The target was a hydrophobin from the rust fungus Puccinia striiformis. Its binding site combined hydrophobic side chains from strands and loops with a pair of aspartates and a threonine-rich loop near the C-terminus.

Target sequence: MASIKIFSLFVAIALQGQAVLGQSCASKDFSQSVCGLVTFEGSKPVKFEVQLAEVDSSGQFSCDQQLTKMCCATDFKLGQTAKTQLVSVDLANFGTTCSTTTLKT

The starting binder was a helical minibinder of 94 residues: SMVERRVVELLESLIRMLKEKFPDDPKARKAIIKLKGFKEKVKRGEATKMDIAITIVLVGYIEPSAEEIGGDLGELIETAKELLDSLYRLLPMQ

Predicted complex (target, then binder):
């Protein structure tokens, strides 16, 4: 009884640690960690929304399963509303302000 | 793949021309950083459909300025749109 419970705890910890790969916004030019939602029409993105993510002490963050990890430009102003909900980002501004290609693993 | 190699070569040319044509433009600097990150992902075979889609939006952003200037940059942008569409269709669904 007790040895089965101890084994299950150790296995769960080990599997969880191996399954988690952290990502961060380490670029000084794209340092705002966000969770984004991209809406498509066919293969074309037509709407972008972002919410500020909570960053841990190592600079890593996570997003809900339906959201995409992104890094937004350090000087891009997201306002306080983005701390608590998804906010729309003009598609024109999104092209130069947020990215998935500046994430550090 | 051959498409990925062509995309990398195109991105190198595009980055070089953006540095030449817009040396002090903050938007061009940000675009160059995004394009360099995307290029490295393509080189490693790690580019996703999301990465490509965002890059297509970025290239569409540069296009009006490139057309205003004209010349080789405008041609490079048109080729980039075609190659990125090809790469997007080549990759599996995300």
């Amino acid at each position: 009884m007790a040895s089965i419970k101890i084994f299950s705890l150790f296995v769960a910890i080990a599997l969880q640690g191996q399954a988690v790969l952290g990502q961060s916004c380490a670029s000084k030019d794209f340092s705002q960690s966000v969770c984004g939602l991209v809406t498509f029409e066919g293969s074309k993105p037509v709407k972008f929304e972002v919410q500020l993510a909570e960053v841990d002490s190592s600079g890593q963050f996570s997003c809900d399963q339906q959201l995409t990890k992104m890094c937004c430009a350090t000087d891009f102003k997201l306002g306080q509303t983005a701390k608590t909900q998804l906010v729309s980002v003009d598609l024109a501004n999104f092209g130069t302000t947020c990215s998935t290609t500046t994430l550090k693993t | 793949s051959m498409v990925e190699r062509r995309v990398v070569e195109l991105l190198e040319s595009l980055i070089r021309m953006l540095k030449e044509k817009f040396p002090d433009d903050p938007k061009a600097r940000k675009a160059i950083i995004k394009l360099k990150g995307f290029k490295e992902k393509v080189k490693r075979g790690e580019a996703t459909k999301m990465d490509i889609a965002i890059t297509i939006v970025l290239v569409g952003y540069i296009e009006p300025s490139a057309e205003e200037i004209g010349g080789d940059l405008g041609e490079l942008i048109e080729t980039a749109k075609e190659l990125l569409d090809s790469l997007y269709r080549l990759l599996p669904m995300q």

At the outset, binder helix 2 lay against target D29, F30 and D75 and reached the loop running from F94 to T102. Helix 3 met the same loop and covered target V38, F40, P45 and F48. Every structure and outcome described here came from prediction, and none was measured. Each design was made by editing the baseline, the best binder up to that point.

The first design, M50->R/A53->G, was strongly disfavored by the calculation. Binder M50 had rested on target V38 and F40, and binder A53 on target F40 and P45; after the edits, no reliable complex emerged. Putting a charge on this hydrophobic patch was plausibly costly, as was trading a methyl group for a helix-loosening glycine, but the two effects could not be separated.

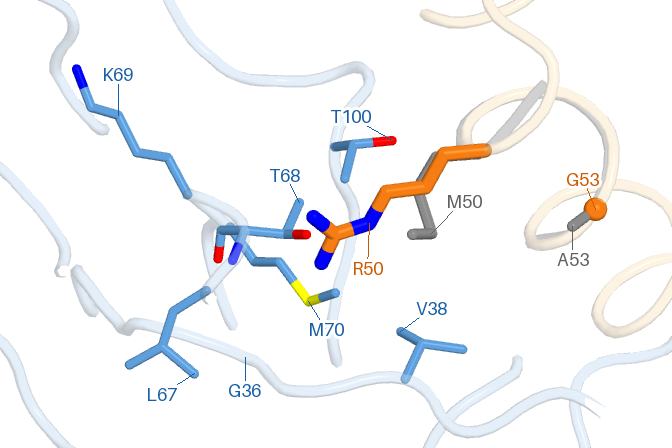
M50->R/A53->G laid onto the baseline pose near target V38, T68 and M70, with old side chains gray, new ones orange and target residues blue. Each close-up shows one of several predicted models, with close polar atoms joined by dashes; only those that persist from model to model count as bonds in the text.

For I54->Y alone, the predicted effect was large and negative. Binder I54, on helix 3, had sat against target F94 and T100, whereas the tyrosine variant could not be placed with confidence. The ring was probably too large for the space beside the loop.

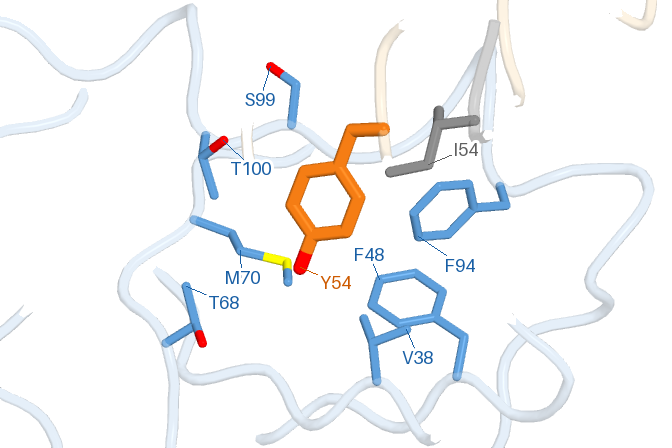
I54->Y among target F48, M70, F94 and T100.

I54->V/L58->K/Y61->N/Y88->Q was computed to be highly unfavorable and gave no dependable pose. Besides shortening residue 54, it put a charge where binder L58 had grazed target G95 and T96. It also removed binder Y61, which had covered target A92, G95 and T96 and hydrogen-bonded to the A92 backbone, and binder Y88, which had leaned on target S43. Any of these changes could have contributed.

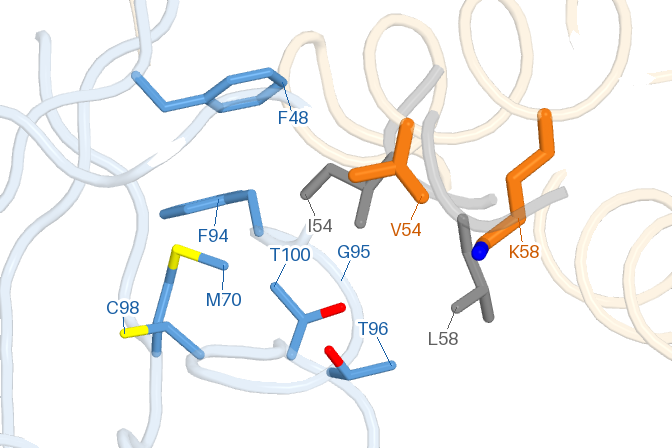
I54->V and L58->K beside target F94, G95, T96 and T100.

The calculation disfavored P64->G. Neither residue made a steady target contact from this helix 3 position. Elsewhere, binder F38 and D51 lost their packing against target T101, while binder L91 picked up target S43. A more flexible backbone may have let the binder shift, though the contacts offered no direct explanation.

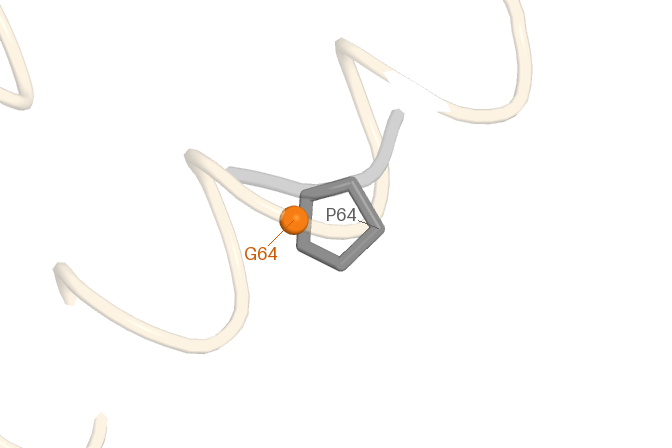
P64->G, with no target residue near enough to be drawn.

R29->Y/K34->A/F38->E/I54->V had a strongly negative predicted effect, and the binder's placement became uncertain. Binder R29 had formed a salt bridge with target D29, and binder F38 had rested on target T101. Binder K34 had lain along target F30 and S99 while hydrogen-bonding to the backbone of G95 and C98. With all these side chains replaced and residue 54 shortened, no single edit could be blamed.

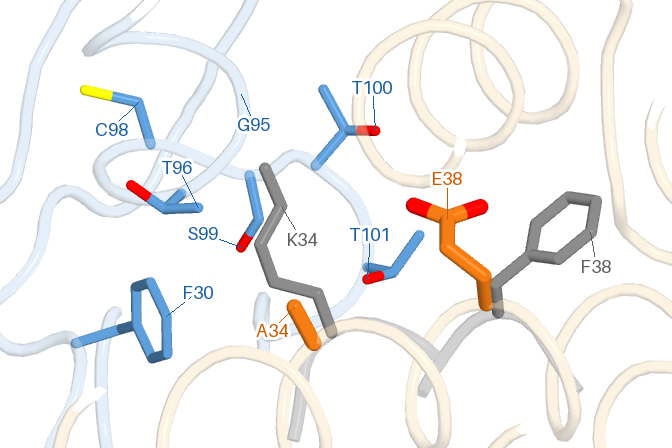
K34->A and F38->E laid onto the baseline pose, near target F30, G95, C98 and T101.

The design R29->E/I33->L/F38->P/K41->T was heavily disfavored, with no trustworthy complex to inspect. In the baseline, binder I33 had nestled against target D29 and F30, and binder K41 had only brushed target T100 and T101. Chemistry suggested two suspects: a glutamate facing the like charge of target D29, and a proline that could break helix 2 where it met target T101.

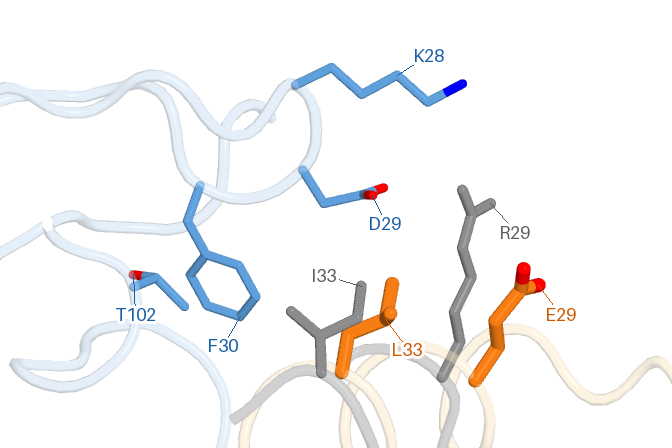
I33->L and R29->E overlaid on the baseline pose by target K28, D29 and F30.

With R29->E/M50->Q/D51->L/L58->V, the computed result was very unfavorable, and no pose was well defined. The charge reversal came here with a polar side chain at target V38 and F40 and a shorter one near G95 and T96. Binder D51 had hydrogen-bonded to target T100 and lain against T101, and a leucine side chain could not have made that bond.

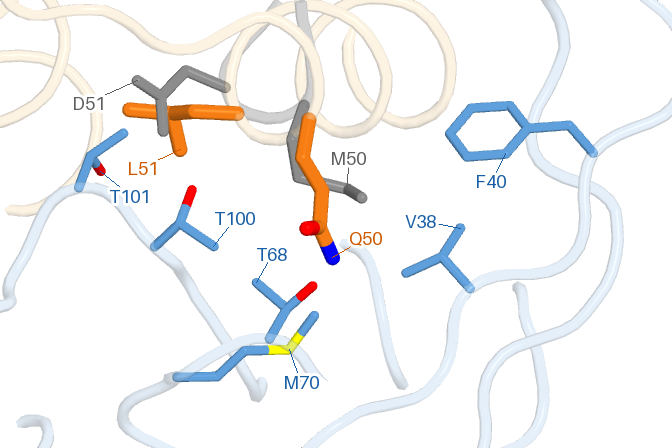
M50->Q and D51->L on the baseline pose, with target V38, F40, T100 and T101.

I54->L/Y88->R was disfavored by the calculation. Binder L54 kept target F94 and T100 and added F48 and S99, but binder R88 scarcely reached target S43, and binder D51 lost its packing on target T101. Wider contact at position 54 did not make a better design, although the arginine may have carried the penalty.

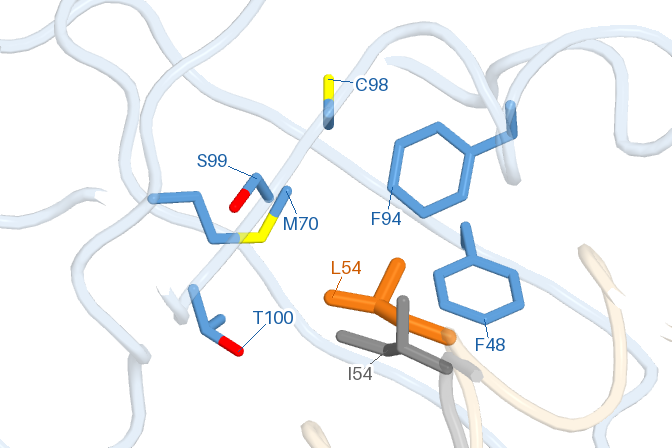
I54->L amid target F48, F94, S99 and T100.

The predicted effect of D51->W/A53->K was sharply negative, leaving no convincing bound arrangement. Tryptophan replaced the small acid bonded to target T100, and lysine replaced the methyl group tucked against target F40 and P45. Crowding at either place was a reasonable explanation.

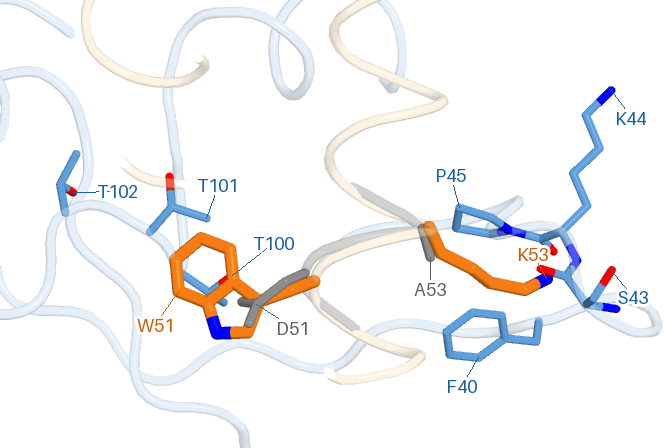
D51->W/A53->K superimposed on the baseline pose near target F40, P45, T100 and T101.

D51->N by itself was computed to be highly unfavorable. The aspartate had engaged target T100 and T101, but the asparagine variant could not be positioned reliably. Since the two residues are nearly the same size, this pointed to the carboxylate itself, through its charge or its ability to accept hydrogen bonds.

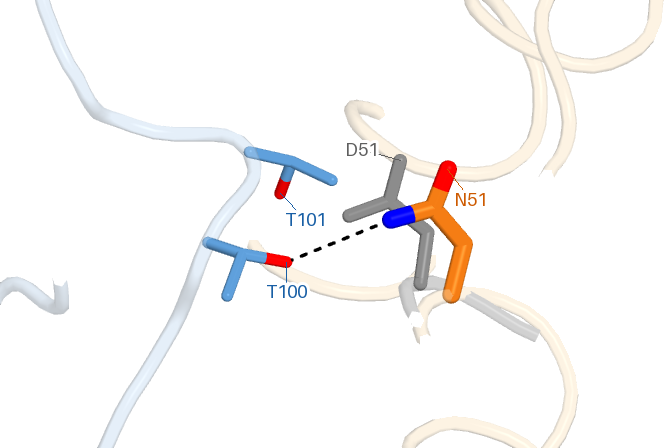
D51->N next to target T100 and T101.

I54->N was strongly favored by the calculation and became the baseline. Where isoleucine had simply rested against target F94 and T100, asparagine kept the F94 packing and hydrogen-bonded to the backbone of F94, C98 and T100. Binder A53 gained contact with target F94, and binder V57 with target G95, although binder K30 lost its salt bridge to target D75. Loops often leave backbone groups unpaired, and a short amide that both donates and accepts hydrogen bonds apparently suited this one.

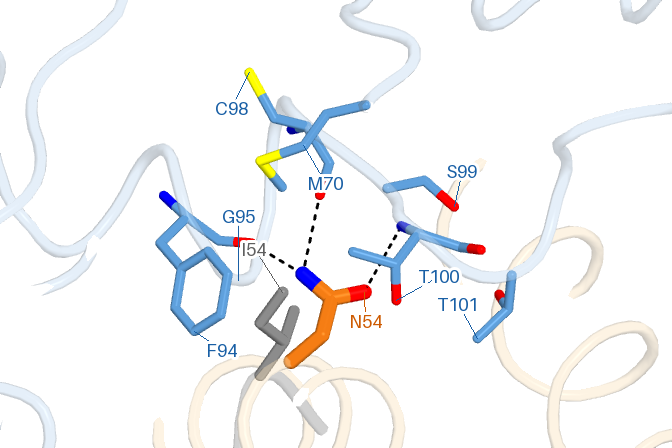
I54->N with target F94, G95, C98 and T100.

On that background, K34->N/N54->G had a positive predicted effect, and both edits were carried forward. Binder N34 exchanged the lysine's packing and its bonds to target G95 and C98 for hydrogen bonds to target S99, T101 and the T96 backbone, keeping its own backbone bond to T101. Binder G54 only skimmed target F94 and G95, and binder V57 and L58 lost some packing. Meanwhile, binder K30 regained target D75 and binder Y88 settled on target S43. The new polar network may have outweighed the bonds lost at position 54, but neither edit was tested alone.

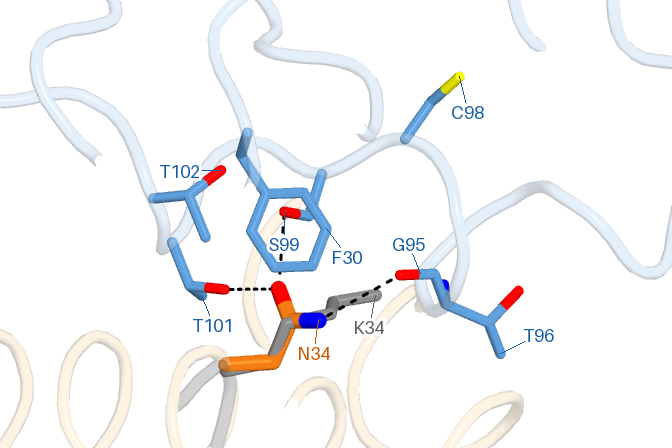
K34->N beside target F30, T96, S99 and T101.

L58->S was computed to be unfavorable. Binder L58 had by now been lying against target T96, whereas serine made only glancing contact with G95 and T96. Binder N34 gained a hydrogen bond to the target G95 backbone, which apparently did not make up for the lost nonpolar cover.

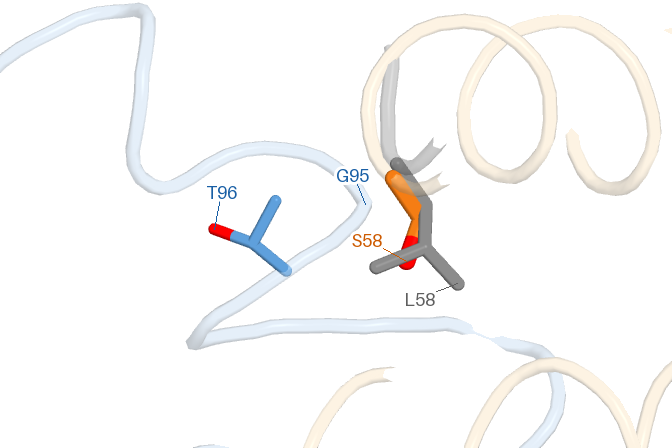
L58->S opposite target G95 and T96.

The calculation strongly disfavored R29->I/K30->Y/N34->Y/D51->N and found no secure pose. The edits removed the partners of target D29 and D75, put a bulky ring in place of the amide bonded to the loop, and took away the carboxylate at target T100. That last change had been damaging alone in the starting binder and might have sufficed here.

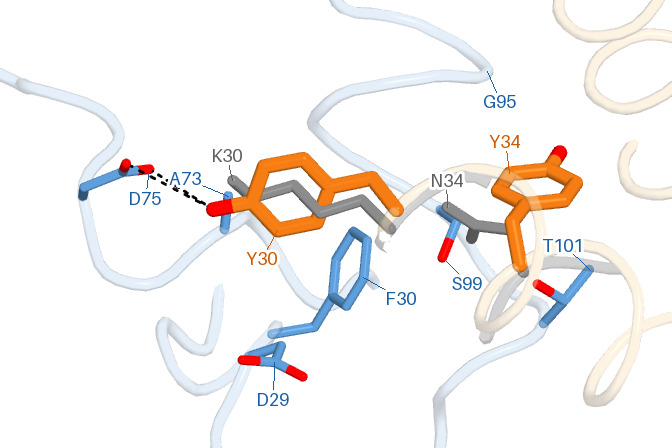
N34->Y and K30->Y near target F30, A73, D75 and S99.

For K30->R/K41->G/D51->N/T55->S, the predicted effect was large and negative. Binder R30 retained the contact with target F30 and the salt bridge to D75, though not the contact with A73. Binder positions 41 and 55 lost their faint touches on the loop. Binder N51 lost the hydrogen bond to target T100 and hardly met T101, which again suggested a need for aspartate, although a glycine within helix 2 could also have hurt.

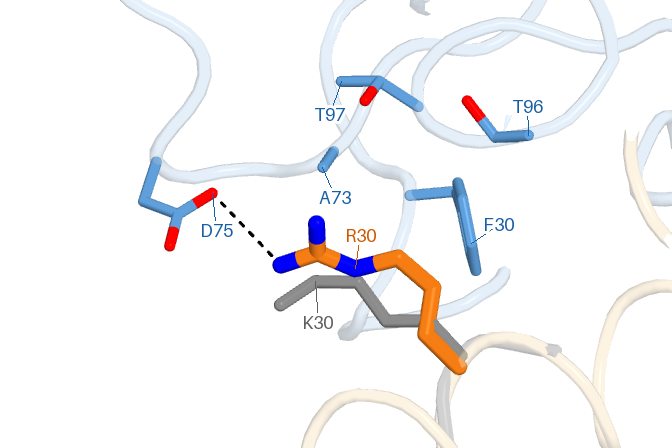
K30->R with target F30, A73 and D75.

M17->Q/N34->A/G54->N/P64->G was favored by the calculation, and all four edits entered the baseline. Binder A34 kept only the backbone hydrogen bond to target T101. The restored binder N54 lay against target F94 and T100 and bonded to the backbone of C98 and T100. Binder V57 gained target A92 and binder L58 gained target G95, while binder Y88 left target S43. Binder positions 17 and 64 had no steady target contact before or after. Asparagine at 54 was the likeliest contributor given its earlier result, but it was not isolated here, and P64->G may merely have been tolerated.

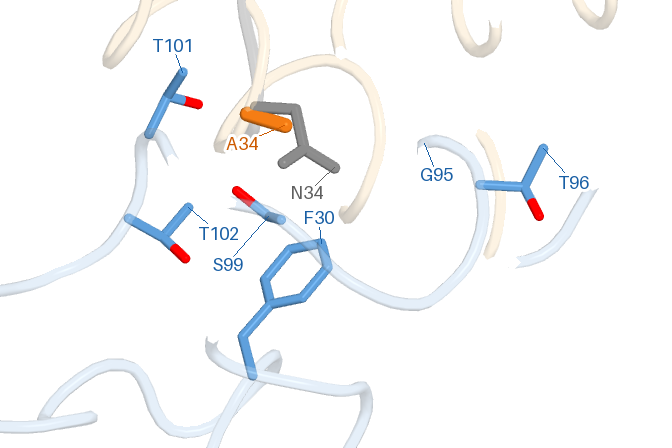
N34->A facing target F30, T96, S99 and T101.

R29->I was computed to be roughly neutral, so the baseline kept its arginine. The salt bridge to target D29 gave way to a marginal contact. That ion pair seemed to contribute little in this background, as is common when water competes for the charges.

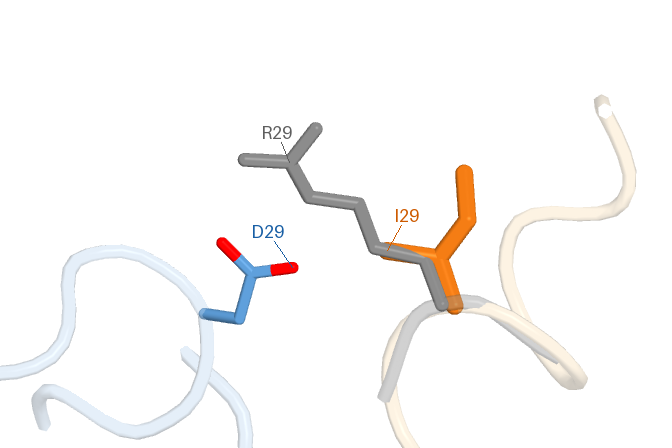
R29->I beside target D29.

F38->I/Y61->T left the prediction essentially unchanged and was not adopted. Binder I38 still rested on target T101, and binder T61 on target T96, just as the aromatic residues had. Smaller, branched side chains appeared sufficient for these contacts.

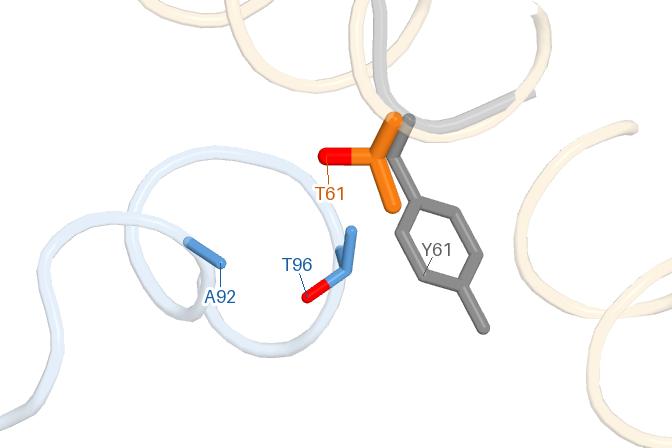
Y61->T near target A92 and T96.

The best design overall therefore differed from the start by M17->Q/K34->A/I54->N/P64->G. The calculation strongly favored it over the starting binder, and its interface was predicted with confidence.

Final sequence: SMVERRVVELLESLIRQLKEKFPDDPKARKAIIALKGFKEKVKRGEATKMDIANTIVLVGYIEGSAEEIGGDLGELIETAKELLDSLYRLLPMQ

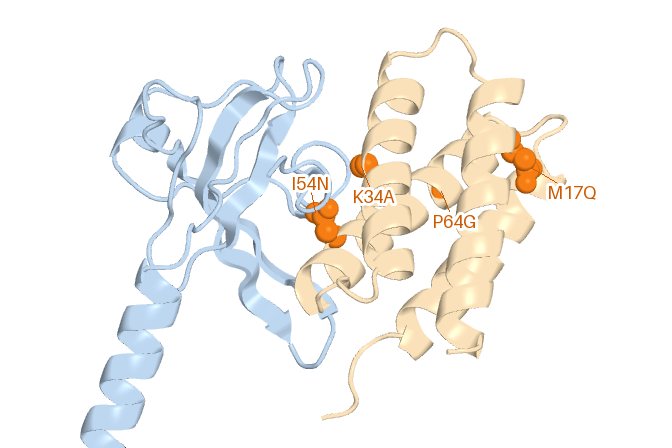
The whole final complex, with the target pale blue, the binder pale orange and side chains that differ from the start as orange spheres.

Above all, the predictions favored a binder that offered short polar side chains to the target loop from F94 to T101. The clearest cases were aspartate at binder position 51, hydrogen-bonded to target T100, and asparagine at binder position 54, bonded to the loop backbone. Glycine at 54 was accepted when paired with asparagine at 34, suggesting that either helix could supply an amide to the loop. With asparagine at 54, alanine and its backbone bond were enough at 34.

Around this polar center, the favored designs kept nonpolar packing: binder M50 and A53 on the patch formed by target V38, F40 and F94, binder I33 on target F30, and binder V57 and L58 along the stretch from target A92 to T96. Of these, only L58 was tested alone. Binder positions 29, 38 and 61 accepted smaller, uncharged replacements in the best background. The predictions argued against replacing binder D51, even with asparagine, against tyrosine at 54, and against serine at 58. Less directly, because the edits came in groups, they also discouraged positive charges at 50 and 53, an acid opposite target D29, and proline within helix 2.